Interviewer: An arginine stands on a target helix, beside a patch of leucines and isoleucines. The target is an HNH endonuclease signature motif containing protein from Atopobiaceae: MATDPRRKNGARRNAIRKRIASLGLPCALCGAPIDYTLGAGEPLSFEVDEIVPVSLGGNPLDISNCQPAHRHCNLKRSNMTMQQWRSREAATKARQAPNKTTTQW

The starting design is an 88-residue minibinder: DKLEKVYELLKKELPGAKFHLNYFPETKRIYLWAFSEKDGNIIMVAVEFRQKGDKFEILKISIMPEGKKPEELRKRAEKIIEKIKALQ

The predicted pose of the binder on its target:
Amino acid sequence: MATDPRRKNGARRNAIRKRIASLGLPCALCGAPIDYTLGAGEPLSFEVDEIVPVSLGGNPLDISNCQPAHRHCNLKRSNMTMQQWRSREAATKARQAPNKTTTQW
Amino acid sequence: DKLEKVYELLKKELPGAKFHLNYFPETKRIYLWAFSEKDGNIIMVAVEFRQKGDKFEILKISIMPEGKKPEELRKRAEKIIEKIKALQ
């Protein structure tokens, strides 16, 4: 048997997907809007992302552990915790704005 | 502030609900999401806030009731929305 319960429980996963989509939330990873009409496989299409990754014991059949994300963002997050993800986003912004802490004369 | 008031309201209206908060500082948006499941009935609530100075304003309220008595759940959901709006 596969260790990924998402593959074993497609109908329950689909129900979660529909429920989350009904709220029209933006991507939980990047904050930009999701076009819920995009076809599966599109980089900006809606995917269900686990708040606690399955690899770290998160239950993908528990809707309270699910959030909407772009397919691209979900793949970029991979199996990071949300804390790791947010830390990497913060570090990226600090590199892009090196003068944020300027104590210049 | 309104974020904490909405959170406390939802805790009271949806006992045992699970909450998630997403903050996006570049767009000054906060999303508070609540999920409640009790006796086969589900209520999901999402409240979008925008940060304005040191305060948060409510931009959007989304709710999805689902369950055994859909008319009762819809009425309960409408009351939750009314209470959140009263905090504006």
């Amino acid at each position: 048997m596969a260790t990924d319960p998402r593959r074993k429980n497609g109908a329950r996963r689909n129900a979660i997907r529909k429920r989350i989509a009904s709220l029209g939330l933006p991507c939980a990873l990047c904050g930009a809007p999701i076009d819920y009409t995009l076809g599966a496989g599109e980089p900006l299409s809606f995917e269900v992302d686990e708040i606690v990754p399955v690899s770290l014991g998160g239950n993908p059949l528990d809707i309270s552990n699910c959030q909407p994300a772009h397919r691209h963002c979900n793949l970029k997050r991979s199996n990071m915790t949300m804390q790791q993800w947010r830390s990497r986003e913060a570090a990226t912004k600090a590199r892009q704005a090196p003068n944020k802490t300027t104590t210049q004369w | 502030d309104k974020l904490e008031k909405v959170y406390e309201l939802l805790k009271k209206e949806l006992p045992g609900a699970k909450f998630h908060l997403n903050y996006f500082p570049e767009t000054k948006r906060i999303y508070l999401w609540a999920f409640s499941e009790k006796d086969g009935n589900i209520i999901m609530v999402a409240v979008e806030f925008r940060q304005k100075g040191d305060k948060f304003e409510i931009l959007k309220i989304s709710i999805m009731p689902e369950g055994k008595k859909p008319e009762e759940l819809r009425k309960r959901a409408e009351k939750i929305i009314e209470k959140i709006k009263a905090l504006q």

How do they meet?

Designer: The binder lays a four-stranded sheet across that arginine, Arg19, the hydrophobic patch and neighbouring loops. Every structure and outcome here is computed, with no binding experiment behind it.

Interviewer: Does the binder mutation Lys18Val raise, lower or preserve binding?

Designer: It raises predicted binding and enters the working design. On the first strand, both lysine and valine rest against target Ser64. The contacts don't explain the gain, though valine's preference for strands may help.

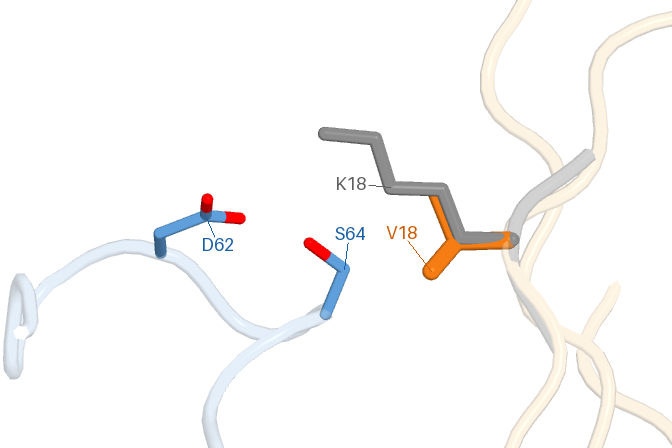
Lys18Val, with the old side chain gray, the new one orange, and target Asp62 and Ser64 blue. Only one of the repeated predictions is pictured each time, with dashes for its possible hydrogen bonds; the discussion ignores those that don't recur across predictions.

Interviewer: Is Phe24Met an upgrade or a downgrade?

Designer: A predicted downgrade. The first-strand phenylalanine covers Ala28, Cys30 and Gly31 in a target loop, while the methionine variant cannot be placed reliably. A flat, rigid ring probably suits these small residues better than a flexible chain.

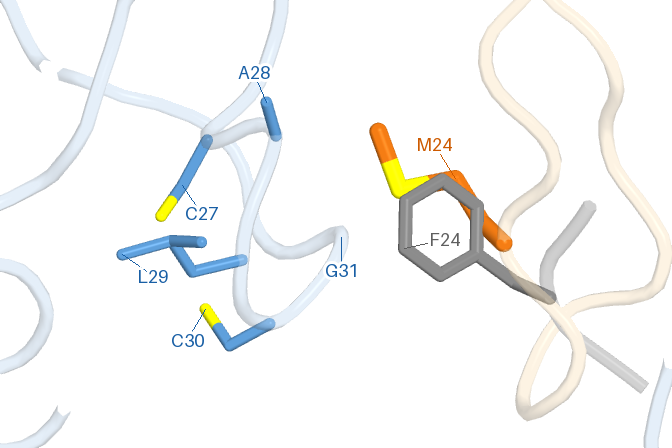
Phe24Met beside the target loop from Cys27 to Gly31.

Interviewer: Suppose I'm considering ordering Phe24Tyr. Does it bind better or worse?

Designer: Worse; computed binding drops, so Phe24 stays. Tyrosine keeps the ring's contacts and adds a hydrogen bond to the backbone of target Cys27. Stripping water from the hydroxyl may cost more than that bond returns.

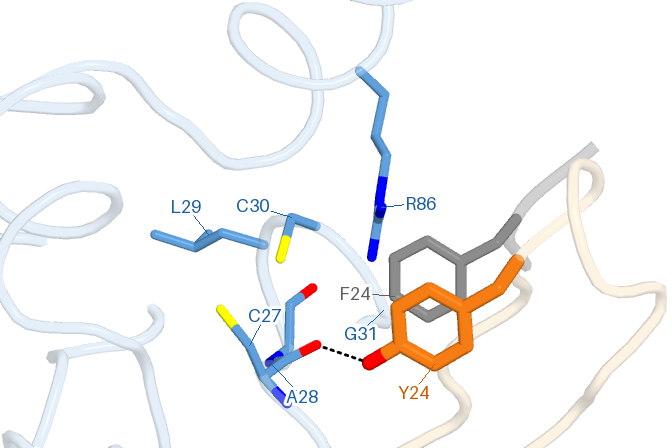
Phe24Tyr with target Cys27 to Gly31 and Arg86.

Interviewer: Does Trp33Gln/Ala46Thr bind more tightly or more loosely?

Designer: Far more loosely, by prediction. Binder Trp33, on the second strand, lies against target Ile20, Leu23 and Leu25, and Ala46, on the third, meets that same Leu25. The variant has no dependable placement. It removes a large ring and may crowd position 46, but those effects can't be separated.

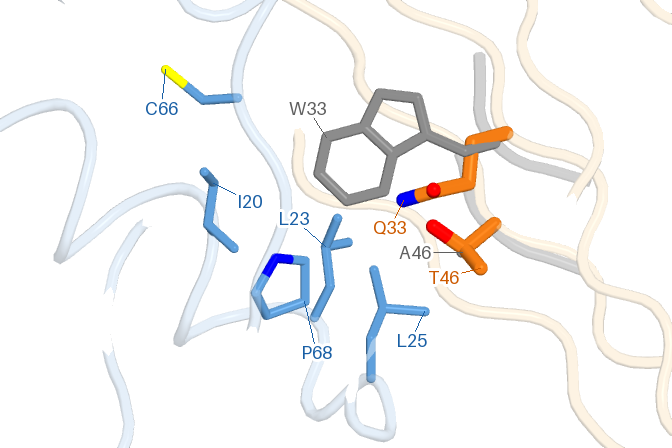
Trp33Gln/Ala46Thr laid onto the earlier design's pose, with target Ile20, Leu23, Leu25, Cys66 and Pro68.

Interviewer: How does Phe35Val alter recognition of the target?

Designer: Modelled recognition improves greatly, and the mutation is kept. In the working design, this second-strand phenylalanine touches target Ile63; valine reaches Ser64 too. Elsewhere, binder Leu21 gains contact with target Trp105, and binder Glu66 settles against Arg19. The smaller side chain may let the sheet seat better, even though binder Ser62 loses its packing and backbone hydrogen bond with target Leu23, and binder Glu37 approaches the target's similarly charged Asp62.

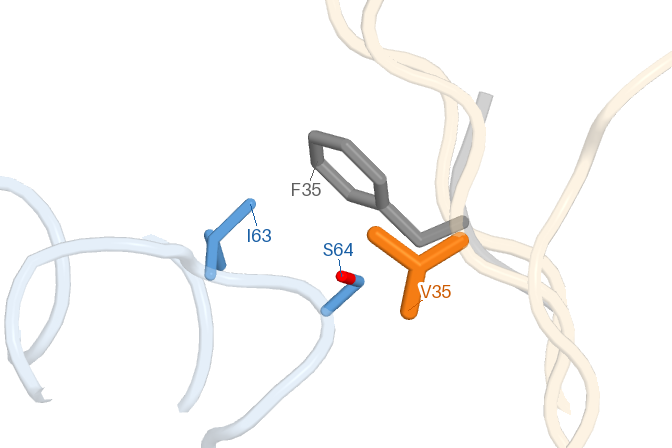
Phe35Val beside target Ile63 and Ser64.

Interviewer: What happens when the binder carries Glu26Asp/Glu66Leu?

Designer: Binding is expected to deteriorate sharply. In a binder loop, Asp26 keeps the salt bridge to target Lys93. On the fourth strand, Leu66 still touches target Arg19 but cannot pair with its charge. Binder Trp33 and Met44 also lose target Leu23 and Arg19, respectively. The missing salt bridge is a plausible cause, though this step doesn't isolate it.

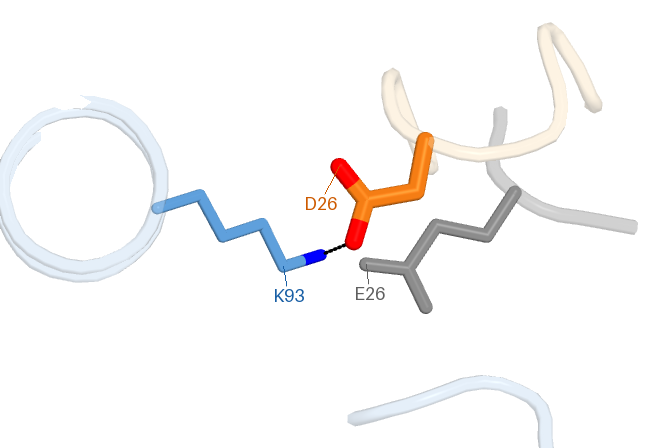
Glu26Asp beside target Lys93.

Interviewer: Does Met64Val raise, lower or preserve binding?

Designer: It lowers predicted binding substantially. The fourth-strand methionine spans target Arg19 and Leu23, whereas valine reaches only Leu23. Binder Met44 also loses target Ile20, and binder Leu21 leaves Trp105. Reach seems to matter more here than strand preference.

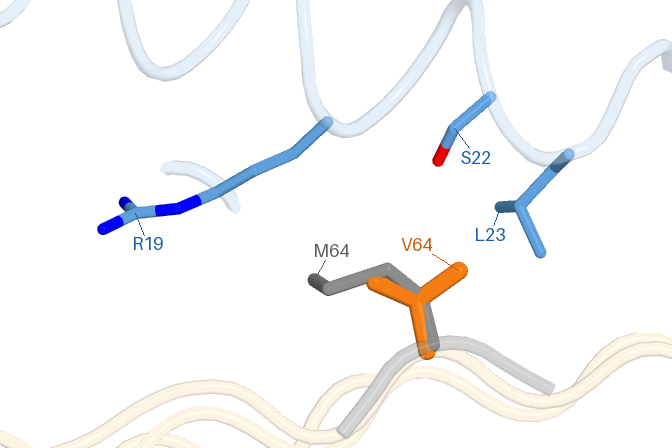
Met64Val with target Arg19, Ser22 and Leu23.

Interviewer: Is Tyr23Ile/Met44Tyr an upgrade or a downgrade?

Designer: A large predicted downgrade. On the first strand, isoleucine gives up tyrosine's contact with target Thr103. On the third, Met44 fits among target Arg19, Ile20, Leu23 and Ile63, while tyrosine keeps only the last two. Binder Leu21 and Trp33 lose target Trp105 and Leu23, respectively. A rigid ring may fit poorly where methionine can bend, but either mutation could contribute.

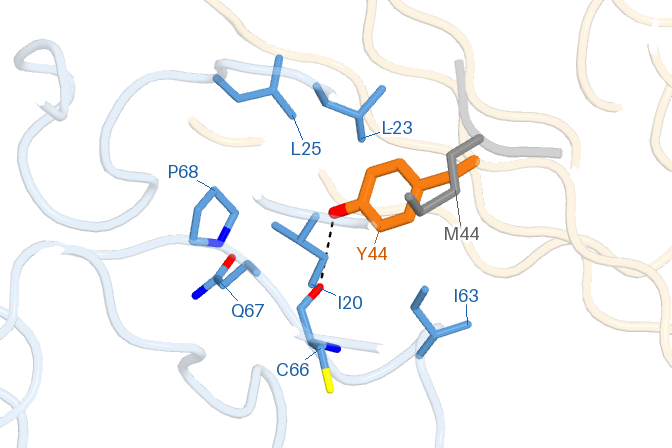
Met44Tyr among target residues including Ile20, Leu23, Leu25 and Ile63.

Interviewer: If I order Trp33Phe/Ala46Leu, should I expect better or worse binding?

Designer: Expect much worse. Binder Trp33 now spans target Ile20, Leu23, Leu25, Cys66, Gln67 and Pro68, with binder Ala46 against Leu25. The variant finds no convincing arrangement, so staying hydrophobic is evidently not enough. The smaller ring, crowding by the new leucine, or both may be responsible.

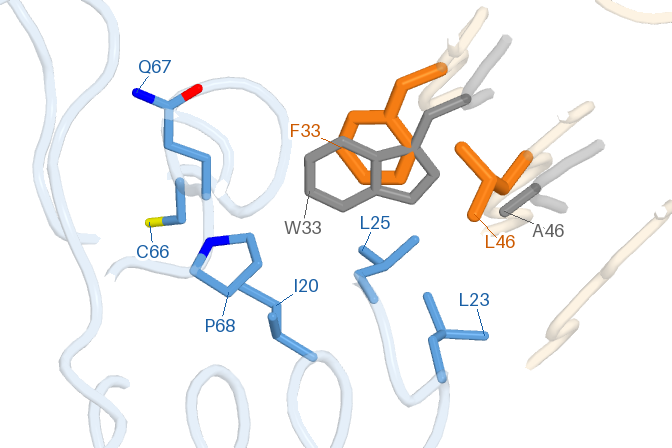
Trp33Phe/Ala46Leu with target Ile20, Leu23, Leu25 and Cys66 to Pro68.

Interviewer: Does Tyr23His/Trp33Arg bind more tightly or more loosely?

Designer: More tightly, in the prediction, and both mutations join the working design. Histidine lets go of target Thr103, and arginine trades tryptophan's broad packing for a hydrogen bond to the backbone of target Cys66. Its length may deliver a polar group to an available carbonyl, though the credit belongs to the pair. Tryptophan is therefore replaceable, which casts more suspicion on the earlier Ala46 mutations.

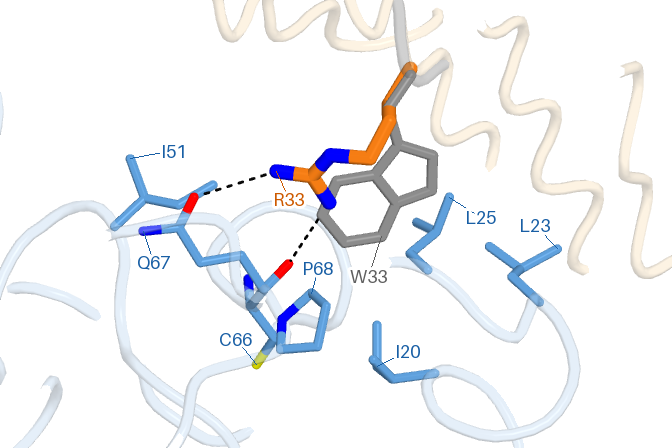
Trp33Arg with target residues including Ile20, Leu23, Leu25 and Cys66.

Interviewer: How does Met44Gln alter recognition?

Designer: Computed recognition is essentially unchanged, and Met44 stays. Of methionine's packing partners, glutamine retains only target Leu23, but it hydrogen-bonds to the Arg19 backbone. Binder Arg33 also gains a bond to the backbone of target Ile63. Polar bonds may offset lost packing, with glutamine being flexible like methionine.

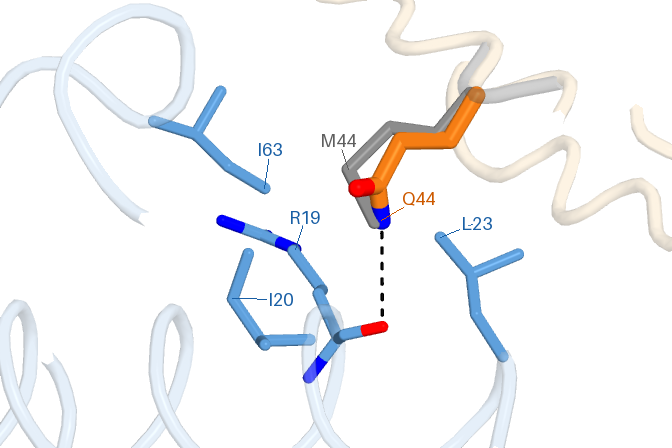
Met44Gln with target Arg19, Ile20, Leu23 and Ile63.

Interviewer: What happens to binding with Ser62Val?

Designer: It is expected to stay level, so serine remains. This fourth-strand serine touches target Leu23 again in the working design, and valine does likewise. The extra hydrophobic surface finds no new partner.

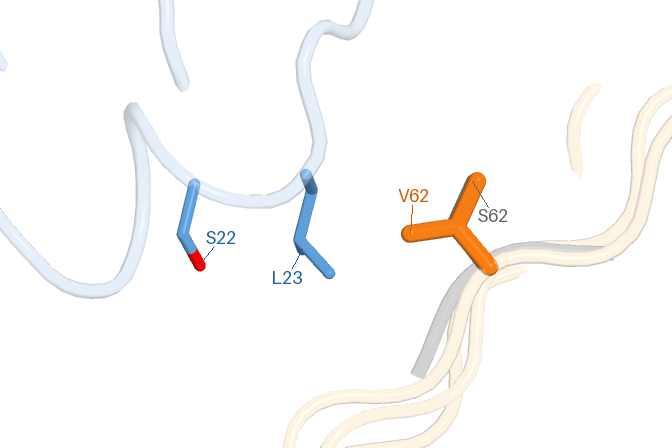
Ser62Val beside target Ser22 and Leu23.

Interviewer: Does Ala46Val/Lys68Asp raise, lower or preserve binding?

Designer: It lowers modelled binding. Valine still meets target Leu25, and binder loop position 68 has no stable partner either way. However, binder Leu21, Val35 and Met44 lose target Trp105, Ile63 and Arg19, respectively. Added bulk at 46 may shift the sheet, though the charge reversal could also matter.

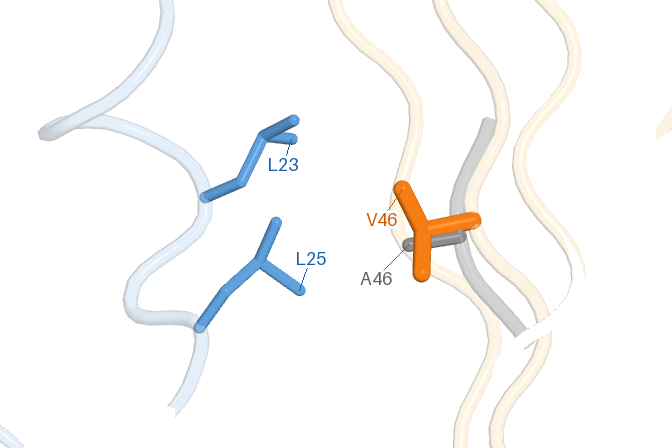
Ala46Val beside target Leu23 and Leu25.

Interviewer: Is Arg76Leu an upgrade or a downgrade?

Designer: Neither; it is a predicted sideways move and isn't kept. Neither side chain, on the binder's second helix, steadily engages the target. Binder Leu21 and Glu66 lose packing against target Trp105 and Arg19, respectively, at no evident cost.

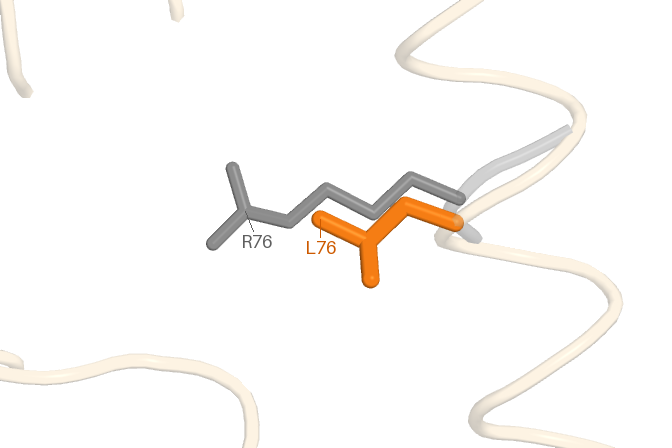
Arg76Leu, with no target residue near enough to be drawn.

Interviewer: Before I order His20Arg/Ala86Lys, does it bind better or worse?

Designer: Predicted binding is about the same, so the working design stands. On the first strand, arginine reproduces histidine's packing against target Ile51 and its hydrogen bond to the Ser64 backbone, which may explain the tie. Position 86, on the binder's second helix, has no lasting contact before or after. Binder Leu21 again leaves target Trp105.

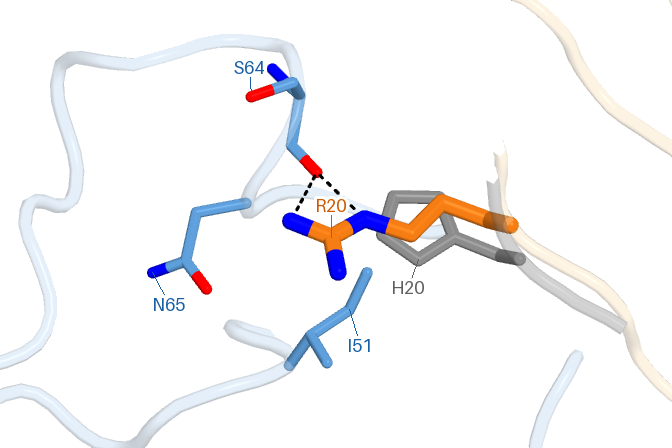
His20Arg with target Ile51, Ser64 and Asn65.

Interviewer: Does Leu3Asn/Glu26Leu bind more tightly or more loosely?

Designer: Neither; it is modelled to bind about as well and isn't adopted. On the binder's first helix, asparagine loses leucine's glancing touch on target Trp105, and binder Leu21 loses that partner too. Binder Leu26 still lies against target Lys93 without the salt bridge, suggesting that this charge pair adds little.

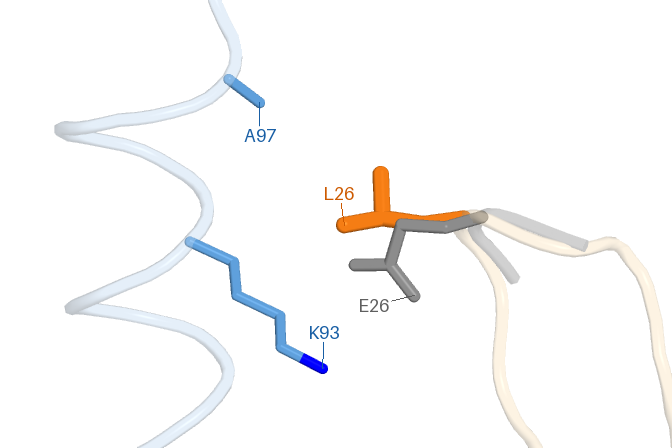
Glu26Leu beside target Lys93 and Ala97.

Interviewer: Which design is best overall?

Designer: The one carrying Lys18Val/Tyr23His/Trp33Arg/Phe35Val, with a confidently modelled interface and far better predicted binding than the start: DKLEKVYELLKKELPGAVFHLNHFPETKRIYLRAVSEKDGNIIMVAVEFRQKGDKFEILKISIMPEGKKPEELRKRAEKIIEKIKALQ

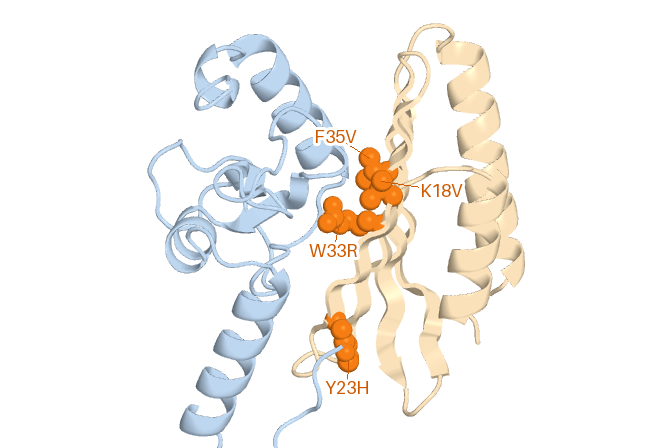
The final complex, with the target pale blue, the binder pale orange, and side chains that differ from the start as orange spheres.

Interviewer: What does this target want from a binder?

Designer: The predictions favor a closely fitting sheet, with compact valines at binder positions 18 and especially 35, facing the target's Ile63 and Ser64 loop. They favor phenylalanine at 24 over target Ala28, Cys30 and Gly31, and a long methionine at 64 across target Arg19 and Leu23. Binder Arg33, bonded to the target backbone, is favored in company with His23.

Paired mutations suggest, less firmly, keeping binder Glu66 opposite Arg19, a small alanine at 46 against target Leu25, and a flexible chain at 44, where methionine and glutamine both serve. Binder positions 20, 26 and 62 appear to tolerate replacements that keep their packing.

The predictions argue against methionine or tyrosine at 24 and a short valine at 64 and, more tentatively, against bulk at 46, a ring at 44 or losing the negative charge at 66.